# Designing a minibinder for phosphoribosyl-AMP cyclohydrolase

How do you cover a surface where glutamates and lysines sit right beside hydrophobic side chains? That is the problem at this site on phosphoribosyl-AMP cyclohydrolase. A binder has to bury the greasy patches while leaving each charged group either a partner or access to water.

Target sequence: MKINFRNEINGVKVITAIAQDAKTNQILMLANMNKEALIKTIETGKAHYWSTSRNKLWLKGESSGHIQEVEEILVDCDMDAVILKISQTGAACHEGYLSCFYRKLNTNEVDIENLKDEDLEVILERLVNPKDVY

Starting 88-residue binder: DIAYIYERRAQLPNMSPEQQSITLARLEVEALLLLMEANNPKYAGNYTEEERQEIIRLRRRLRREYRARYAERYGPEAAADMDDDYDQ

Structure prediction before any mutation:
Amino acid sequence: MKINFRNEINGVKVITAIAQDAKTNQILMLANMNKEALIKTIETGKAHYWSTSRNKLWLKGESSGHIQEVEEILVDCDMDAVILKISQTGAACHEGYLSCFYRKLNTNEVDIENLKDEDLEVILERLVNPKDVY
Amino acid sequence: DIAYIYERRAQLPNMSPEQQSITLARLEVEALLLLMEANNPKYAGNYTEEERQEIIRLRRRLRREYRARYAERYGPEAAADMDDDYDQ
Repeated sequence: MKINFRNEINGVKVITAIAQDAKTNQILMLANMNKEALIKTIETGKAHYWSTSRNKLWLKGESSGHIQEVEEILVDCDMDAVILKISQTGAACHEGYLSCFYRKLNTNEVDIENLKDEDLEVILERLVNPKDVY
Repeated sequence: DIAYIYERRAQLPNMSPEQQSITLARLEVEALLLLMEANNPKYAGNYTEEERQEIIRLRRRLRREYRARYAERYGPEAAADMDDDYDQ
């Protein structure tokens, strides 16, 4: 039995990784991992991801100091996705929010092919100014 | 600190192949954290440009050594999927 890197993005085989706060169970972000990212995450105890837009490995928080310490890794039944139970330093989102999921979609009369600013409600408080970190 | 990285790297021959891989991955993280500190305005005055460049070169060396052990442990096909950024 092995981890199934079945998805391919820009020629790189990846799995889906969800970072979840280990204390609160809040979902913080979703990202991709290739084999190297998962192995380095296990070896170092710090979350590493694969950037599909930059086609490179990255240590989460390498620019900001907002490191994710991994306490536990849960694997899904198909072996093609993981949950990282993590202790988050600072904010997971580069916009300065604790979670990348800081906007709520208003589903009343929404046109998903033409989303407007009023269709998205900010529901988290900004923890840090991105200019002070990035 | 960078002296710690050099000290631990010197101990690699005394380690198992598995421990060498783990150690190199951890030392690369240490180098990244030092570089992040050196680029942080609060702490940047504690580093010369020469020291910053030394950290960059050391991180690159650690990654190359890690890649070699990764290829040995997981085969060349797996190593081909690794980040191939040699110039960072």

The binder meets the target through helix 2, helix 3 and a loop near its C-terminus. All structures and outcomes here are computed, with none measured at the bench. Each mutant is built from, and compared with, the best design so far, which I call the template. Target residues are always labelled as such; the rest are the binder's.

## Mutant 1: A25Y, R26T

Predicted affinity for A25Y with R26T: severely compromised. On helix 2, A25 rests against target E43, while R26 hydrogen-bonds to that residue's backbone and touches target T44. The mutant cannot be placed reliably. Tyrosine may be too bulky and threonine too short, but their effects can't be separated.

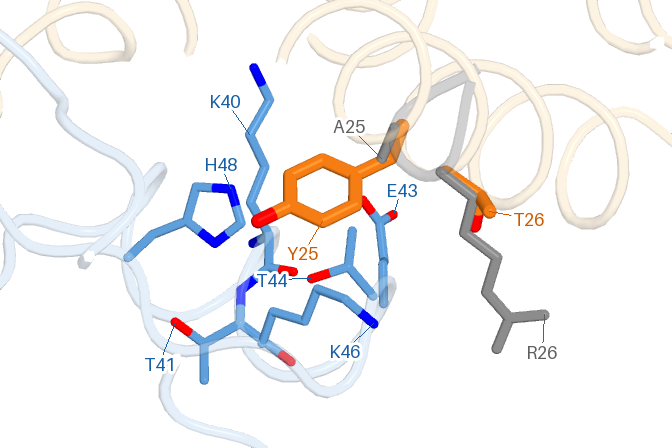
A25Y and R26T overlaid on the template's pose near target K40, E43 and T44, with old side chains gray, new ones orange and target residues blue. Each close-up shows one of several predicted models, with close polar atoms joined by dashes; the text goes by what most predictions agree on, which may be fewer bonds.

## Mutant 2: R63K, D81E, D85E

Once R63K, D81E and D85E are made, the binder is predicted to grip far more loosely. R63 on helix 3 forms a salt bridge with target E36; in the loop, D81's backbone hydrogen-bonds to target N34 and D85 grazes target K56. All three swaps preserve charge, yet no dependable binding mode emerges, suggesting that length and shape matter too.

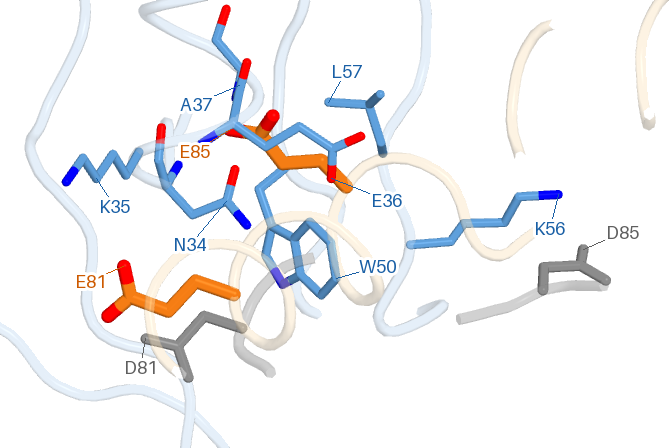
D81E and D85E overlaid on the template's pose near target N34, E36 and K56.

## Mutant 3: R26P, E28F, D81E

Against the template, the modelled binding of R26P, E28F and D81E together is judged far worse. Proline probably distorts helix 2 where R26 meets target E43, and phenylalanine cannot keep E28's salt bridge to target K40. D81E also alters the loop beside target N34. With the mutant's placement uncertain, any of them could be responsible.

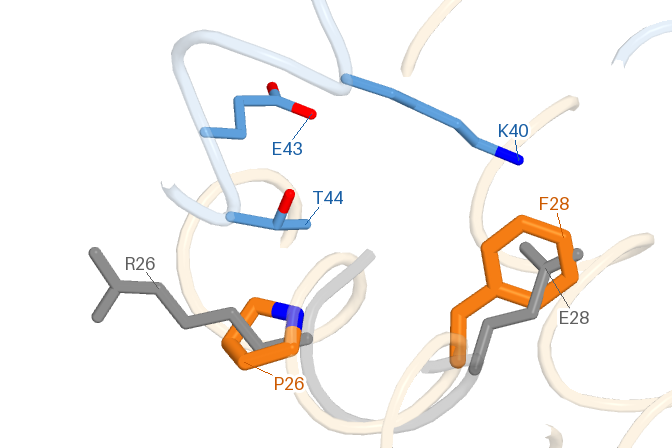
R26P and E28F overlaid on the template's pose near target K40, E43 and T44.

## Mutant 4: E28N

Note that E28N is expected to weaken the complex greatly. A shorter, neutral amide replaces the carboxylate paired with target K40, and the binder no longer settles convincingly. This lone swap suggests the salt bridge matters, though asparagine is also a poorer helix former.

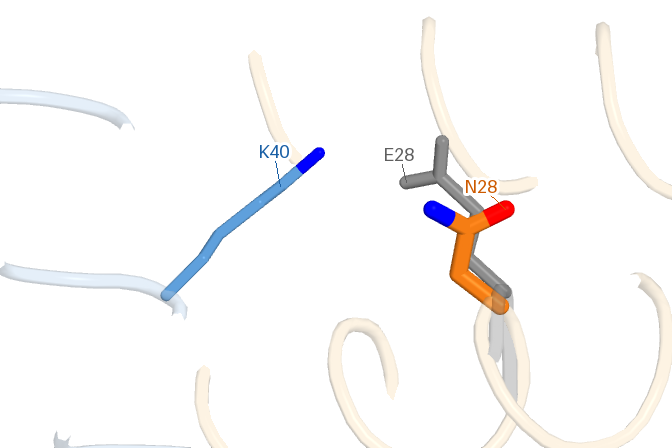
E28N overlaid on the template's pose beside target K40.

## Mutant 5: S21D

Looking at S21D, the predicted binding verdict is strongly unfavorable. S21 on helix 2 hydrogen-bonds to target E43. The new contacts are uncertain, but aspartate would put one carboxylate beside another, plausibly turning an attraction into a repulsion.

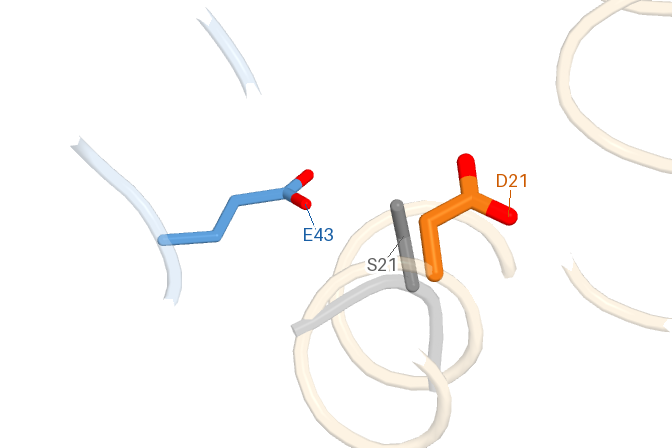
S21D beside target E43.

## Mutant 6: V29I, Y70A

Computed affinity for V29I with Y70A: sharply reduced. V29 on helix 2 nestles among target T44, K46 and L59, while Y70 on helix 3 covers target E36 and I39. No trustworthy arrangement remains. Isoleucine may crowd the first patch, alanine may leave the second bare, or both.

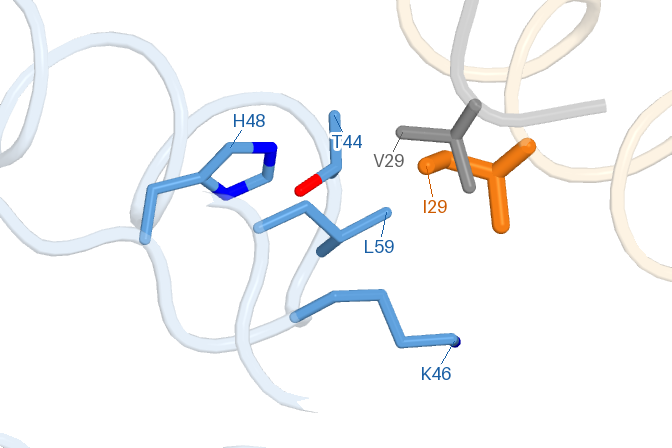
V29I among target T44, K46, H48 and L59.

## Mutant 7: E30A, M36L

With E30A and M36L in helix 2, the binder is expected to hold on much more loosely. E30 has no lasting target contact, whereas M36 lies against target E62 and G65. The mutant's position is unresolved. Branched leucine might fit that target loop poorly, but an indirect role for E30 is also possible.

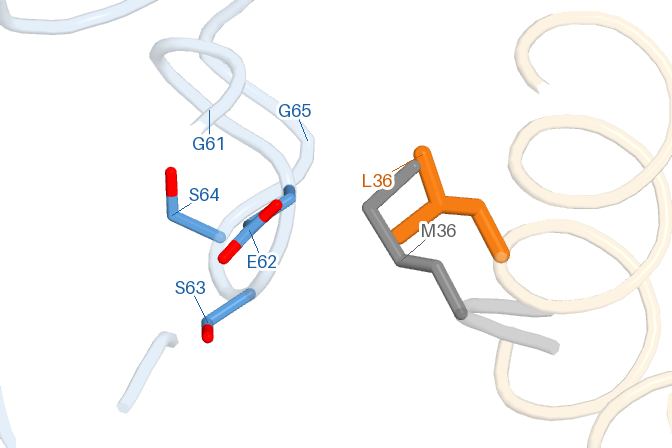
M36L beside the target loop from G61 to G65.

## Mutant 8: R26N, Y70F

Compared with the template, R26N with Y70F is judged better in predicted binding. N26 keeps the hydrogen bond to the target's E43 backbone and the contact with target T44, so a compact amide appears sufficient. F70 still covers target E36 and I39 and adds target K35; without its hydroxyl, the ring may sit better against their hydrocarbon portions. Neither swap is isolated, and both enter the template.

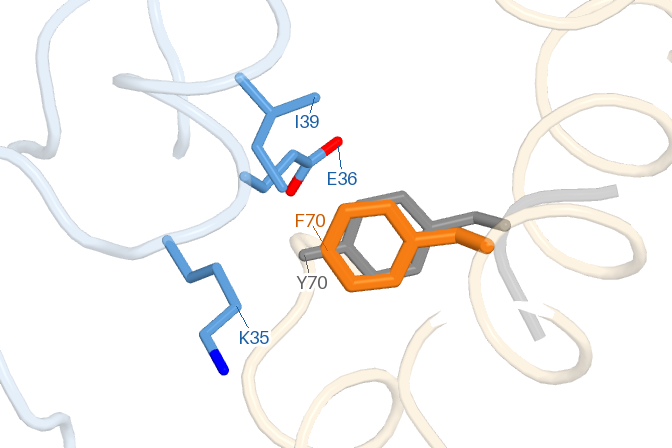
Y70F with target K35, E36 and I39.

## Mutant 9: M36Q

M36Q is expected to weaken the complex substantially. Methionine lies against target E62 and G65, whereas glutamine only brushes that loop. The binder shifts, and its distant D83 loses both its contact with target K56 and its hydrogen bond to the target's L57 backbone. One swap can apparently disturb the far end of an interface.

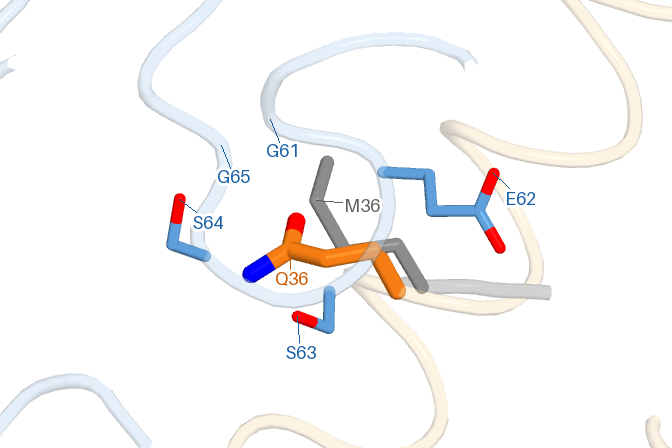
M36Q near target E62, S63 and G65.

## Mutant 10: N26R, L33K, M82D

For N26R, L33K and M82D, the computed binding verdict is unfavorable. R26 makes the same contacts as N26, K33 loses leucine's slight touch on target I67, and loop residue 82 moves from target E36 to target K56, as its new negative charge might encourage.

The binder shifts, gaining contacts that include a salt bridge from R59 to target E62, but D83 again loses its hold on target K56 and L57. The losses seem to outweigh the gains.

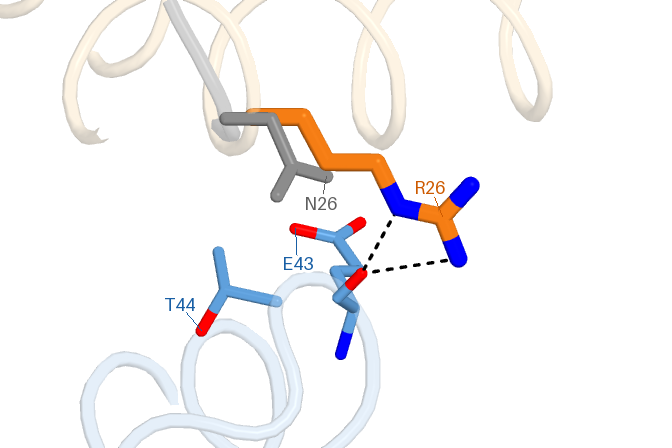
N26R beside target E43 and T44.

## Mutant 11: D81P

Predicted affinity for D81P: badly compromised. In this template D81 only skims target G11, K13, N34 and W50, so its contacts hardly explain why the mutant finds no clear seat. Proline may restrict a backbone shape that the loop needs.

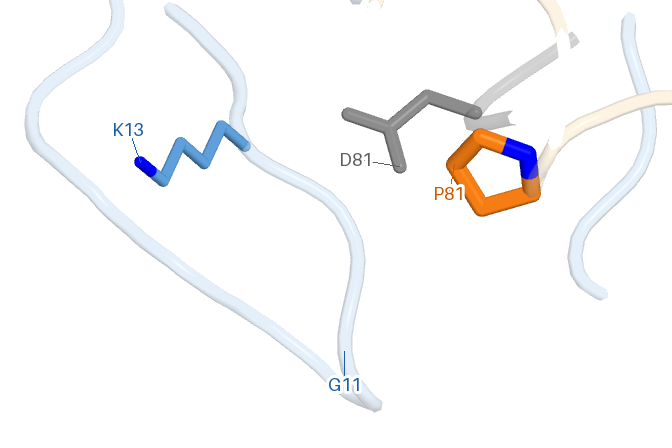
D81P overlaid on the template's pose near target G11 and K13.

## Mutant 12: A25S

Once A25S is made, the modelled grip is far looser. Alanine's methyl group sits against target E43, and with serine the docking becomes unreliable. Serine adds little bulk, so the cost may come from burying a hydroxyl or destabilizing helix 2.

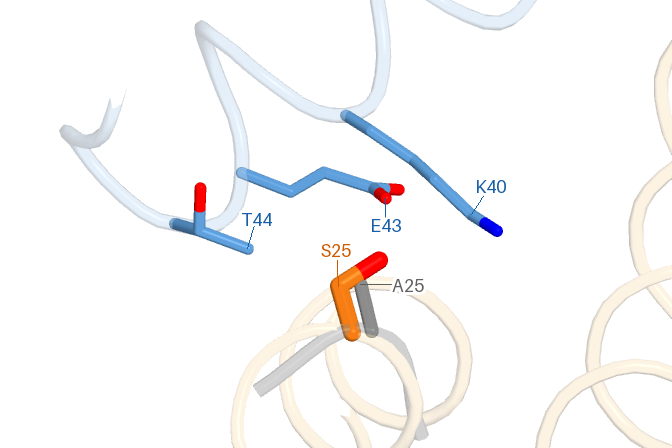
A25S overlaid on the template's pose near target K40, E43 and T44.

## Mutant 13: A25H, Y74M, D83M

Set against the template, the predicted binding of A25H, Y74M and D83M is far worse. Histidine may crowd target E43, Y74M removes a helix 3 ring from target I39, and D83M changes the residue holding target K56 and L57. No credible complex is available to tell these effects apart.

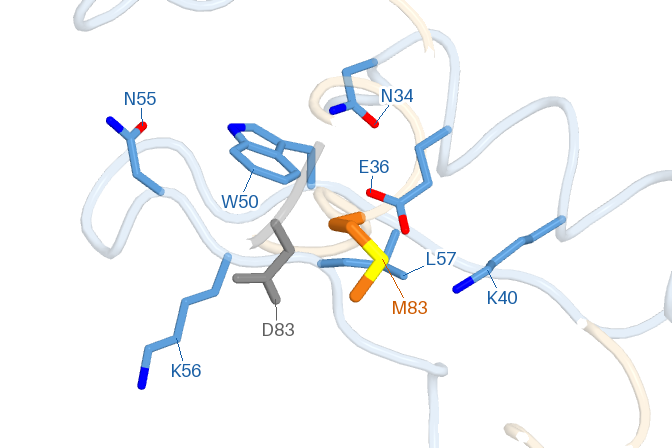
D83M overlaid on the template's pose near target E36, W50, K56 and L57.

## Mutant 14: M82F

Note that M82F is expected to strengthen the complex. Like methionine, phenylalanine leans on target E36, and elsewhere E77 on helix 4 gains a salt bridge to target K13. The stiffer ring may help seat the loop and the neighboring helix. F82 joins the template.

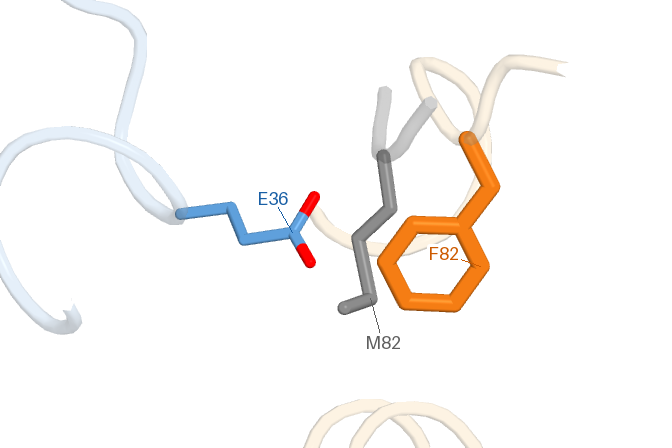
M82F beside target E36.

## Mutant 15: M36Q, R59Y, E72A

Looking at M36Q, R59Y and E72A, the predicted binding verdict is favorable. Q36 keeps methionine's contact with target E62, and D81 now rests against target N34. Positions 59 and 72 on helix 3 make no persistent target contact before or after.

The contacts don't really explain this gain. M36Q alone does badly in mutant 9, so its effect probably depends on context, here F82 and the two accompanying swaps. All three swaps are carried forward.

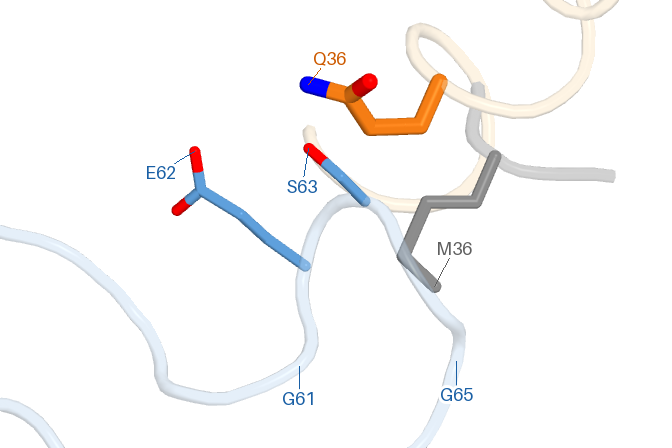
M36Q near target G61, E62, S63 and G65.

## Mutant 16: A25E, R67K

Modelled affinity for A25E with R67K: greatly reduced. Glutamate would bring bulk and like charge up to target E43. R67 on helix 3 lies along target E36 and forms a salt bridge with it, a geometry lysine may not reproduce. The mutant has no well-defined placement, and either swap could be the cause.

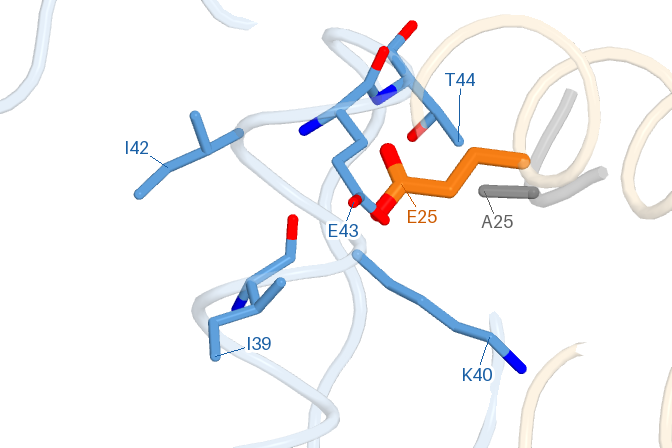
A25E overlaid on the template's pose near target K40, E43 and T44.

## Mutant 17: E28L, R67P, D85L

Once E28L, R67P and D85L are made, the binder is predicted to grip far more weakly. The swaps remove the partners in salt bridges to target K40, E36 and K56, respectively, and proline probably disrupts helix 3 as well. No convincing complex results.

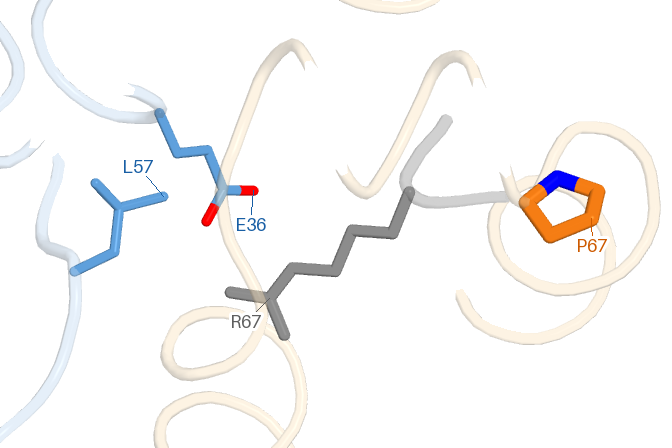
R67P overlaid on the template's pose near target E36 and L57.

## What this target wants

The best design is mutant 15, carrying R26N, M36Q, R59Y, Y70F, E72A and M82F. It is predicted to bind far better than the start, with a confidently modelled interface.

Final sequence: DIAYIYERRAQLPNMSPEQQSITLANLEVEALLLLQEANNPKYAGNYTEEERQEIIRLYRRLRREYRARFAARYGPEAAADFDDDYDQ

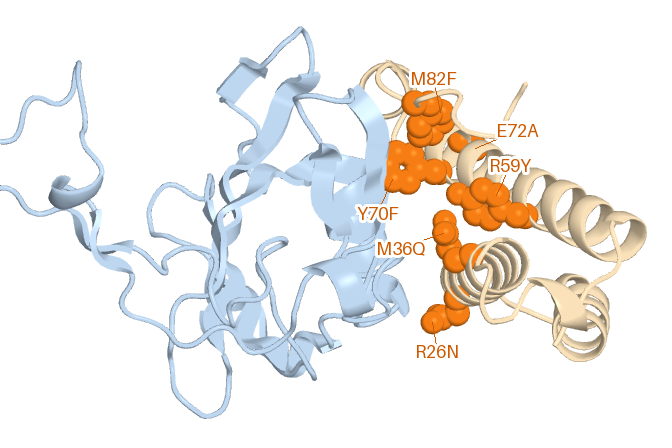
The final complex, with the target pale blue, the binder pale orange and side chains that differ from the start as orange spheres.

The predictions favor a close fit of helix 2 around target E43 and T44: a hydrogen-bonding serine at 21, alanine at 25, and a donor such as asparagine at 26. E28 supplies an acid for target K40, while V29, L32 and L33 cover target L59.

On helix 3, they favor aromatic rings at 66, 70 and 74 along target K35, I39, K40 and E43. Target E36 takes a salt bridge from R67 and a ring from loop residue F82. Acids at 77 and 85 pair with target K13 and K56, and D81 and D83 seat the loop.

They argue against an acid at 21, enlarging A25, removing the charge at 28, and prolines in the contacting segments, although some of that evidence comes from combined swaps. Even conservative swaps can be costly, and position 36 is best judged together with the rest of the sequence.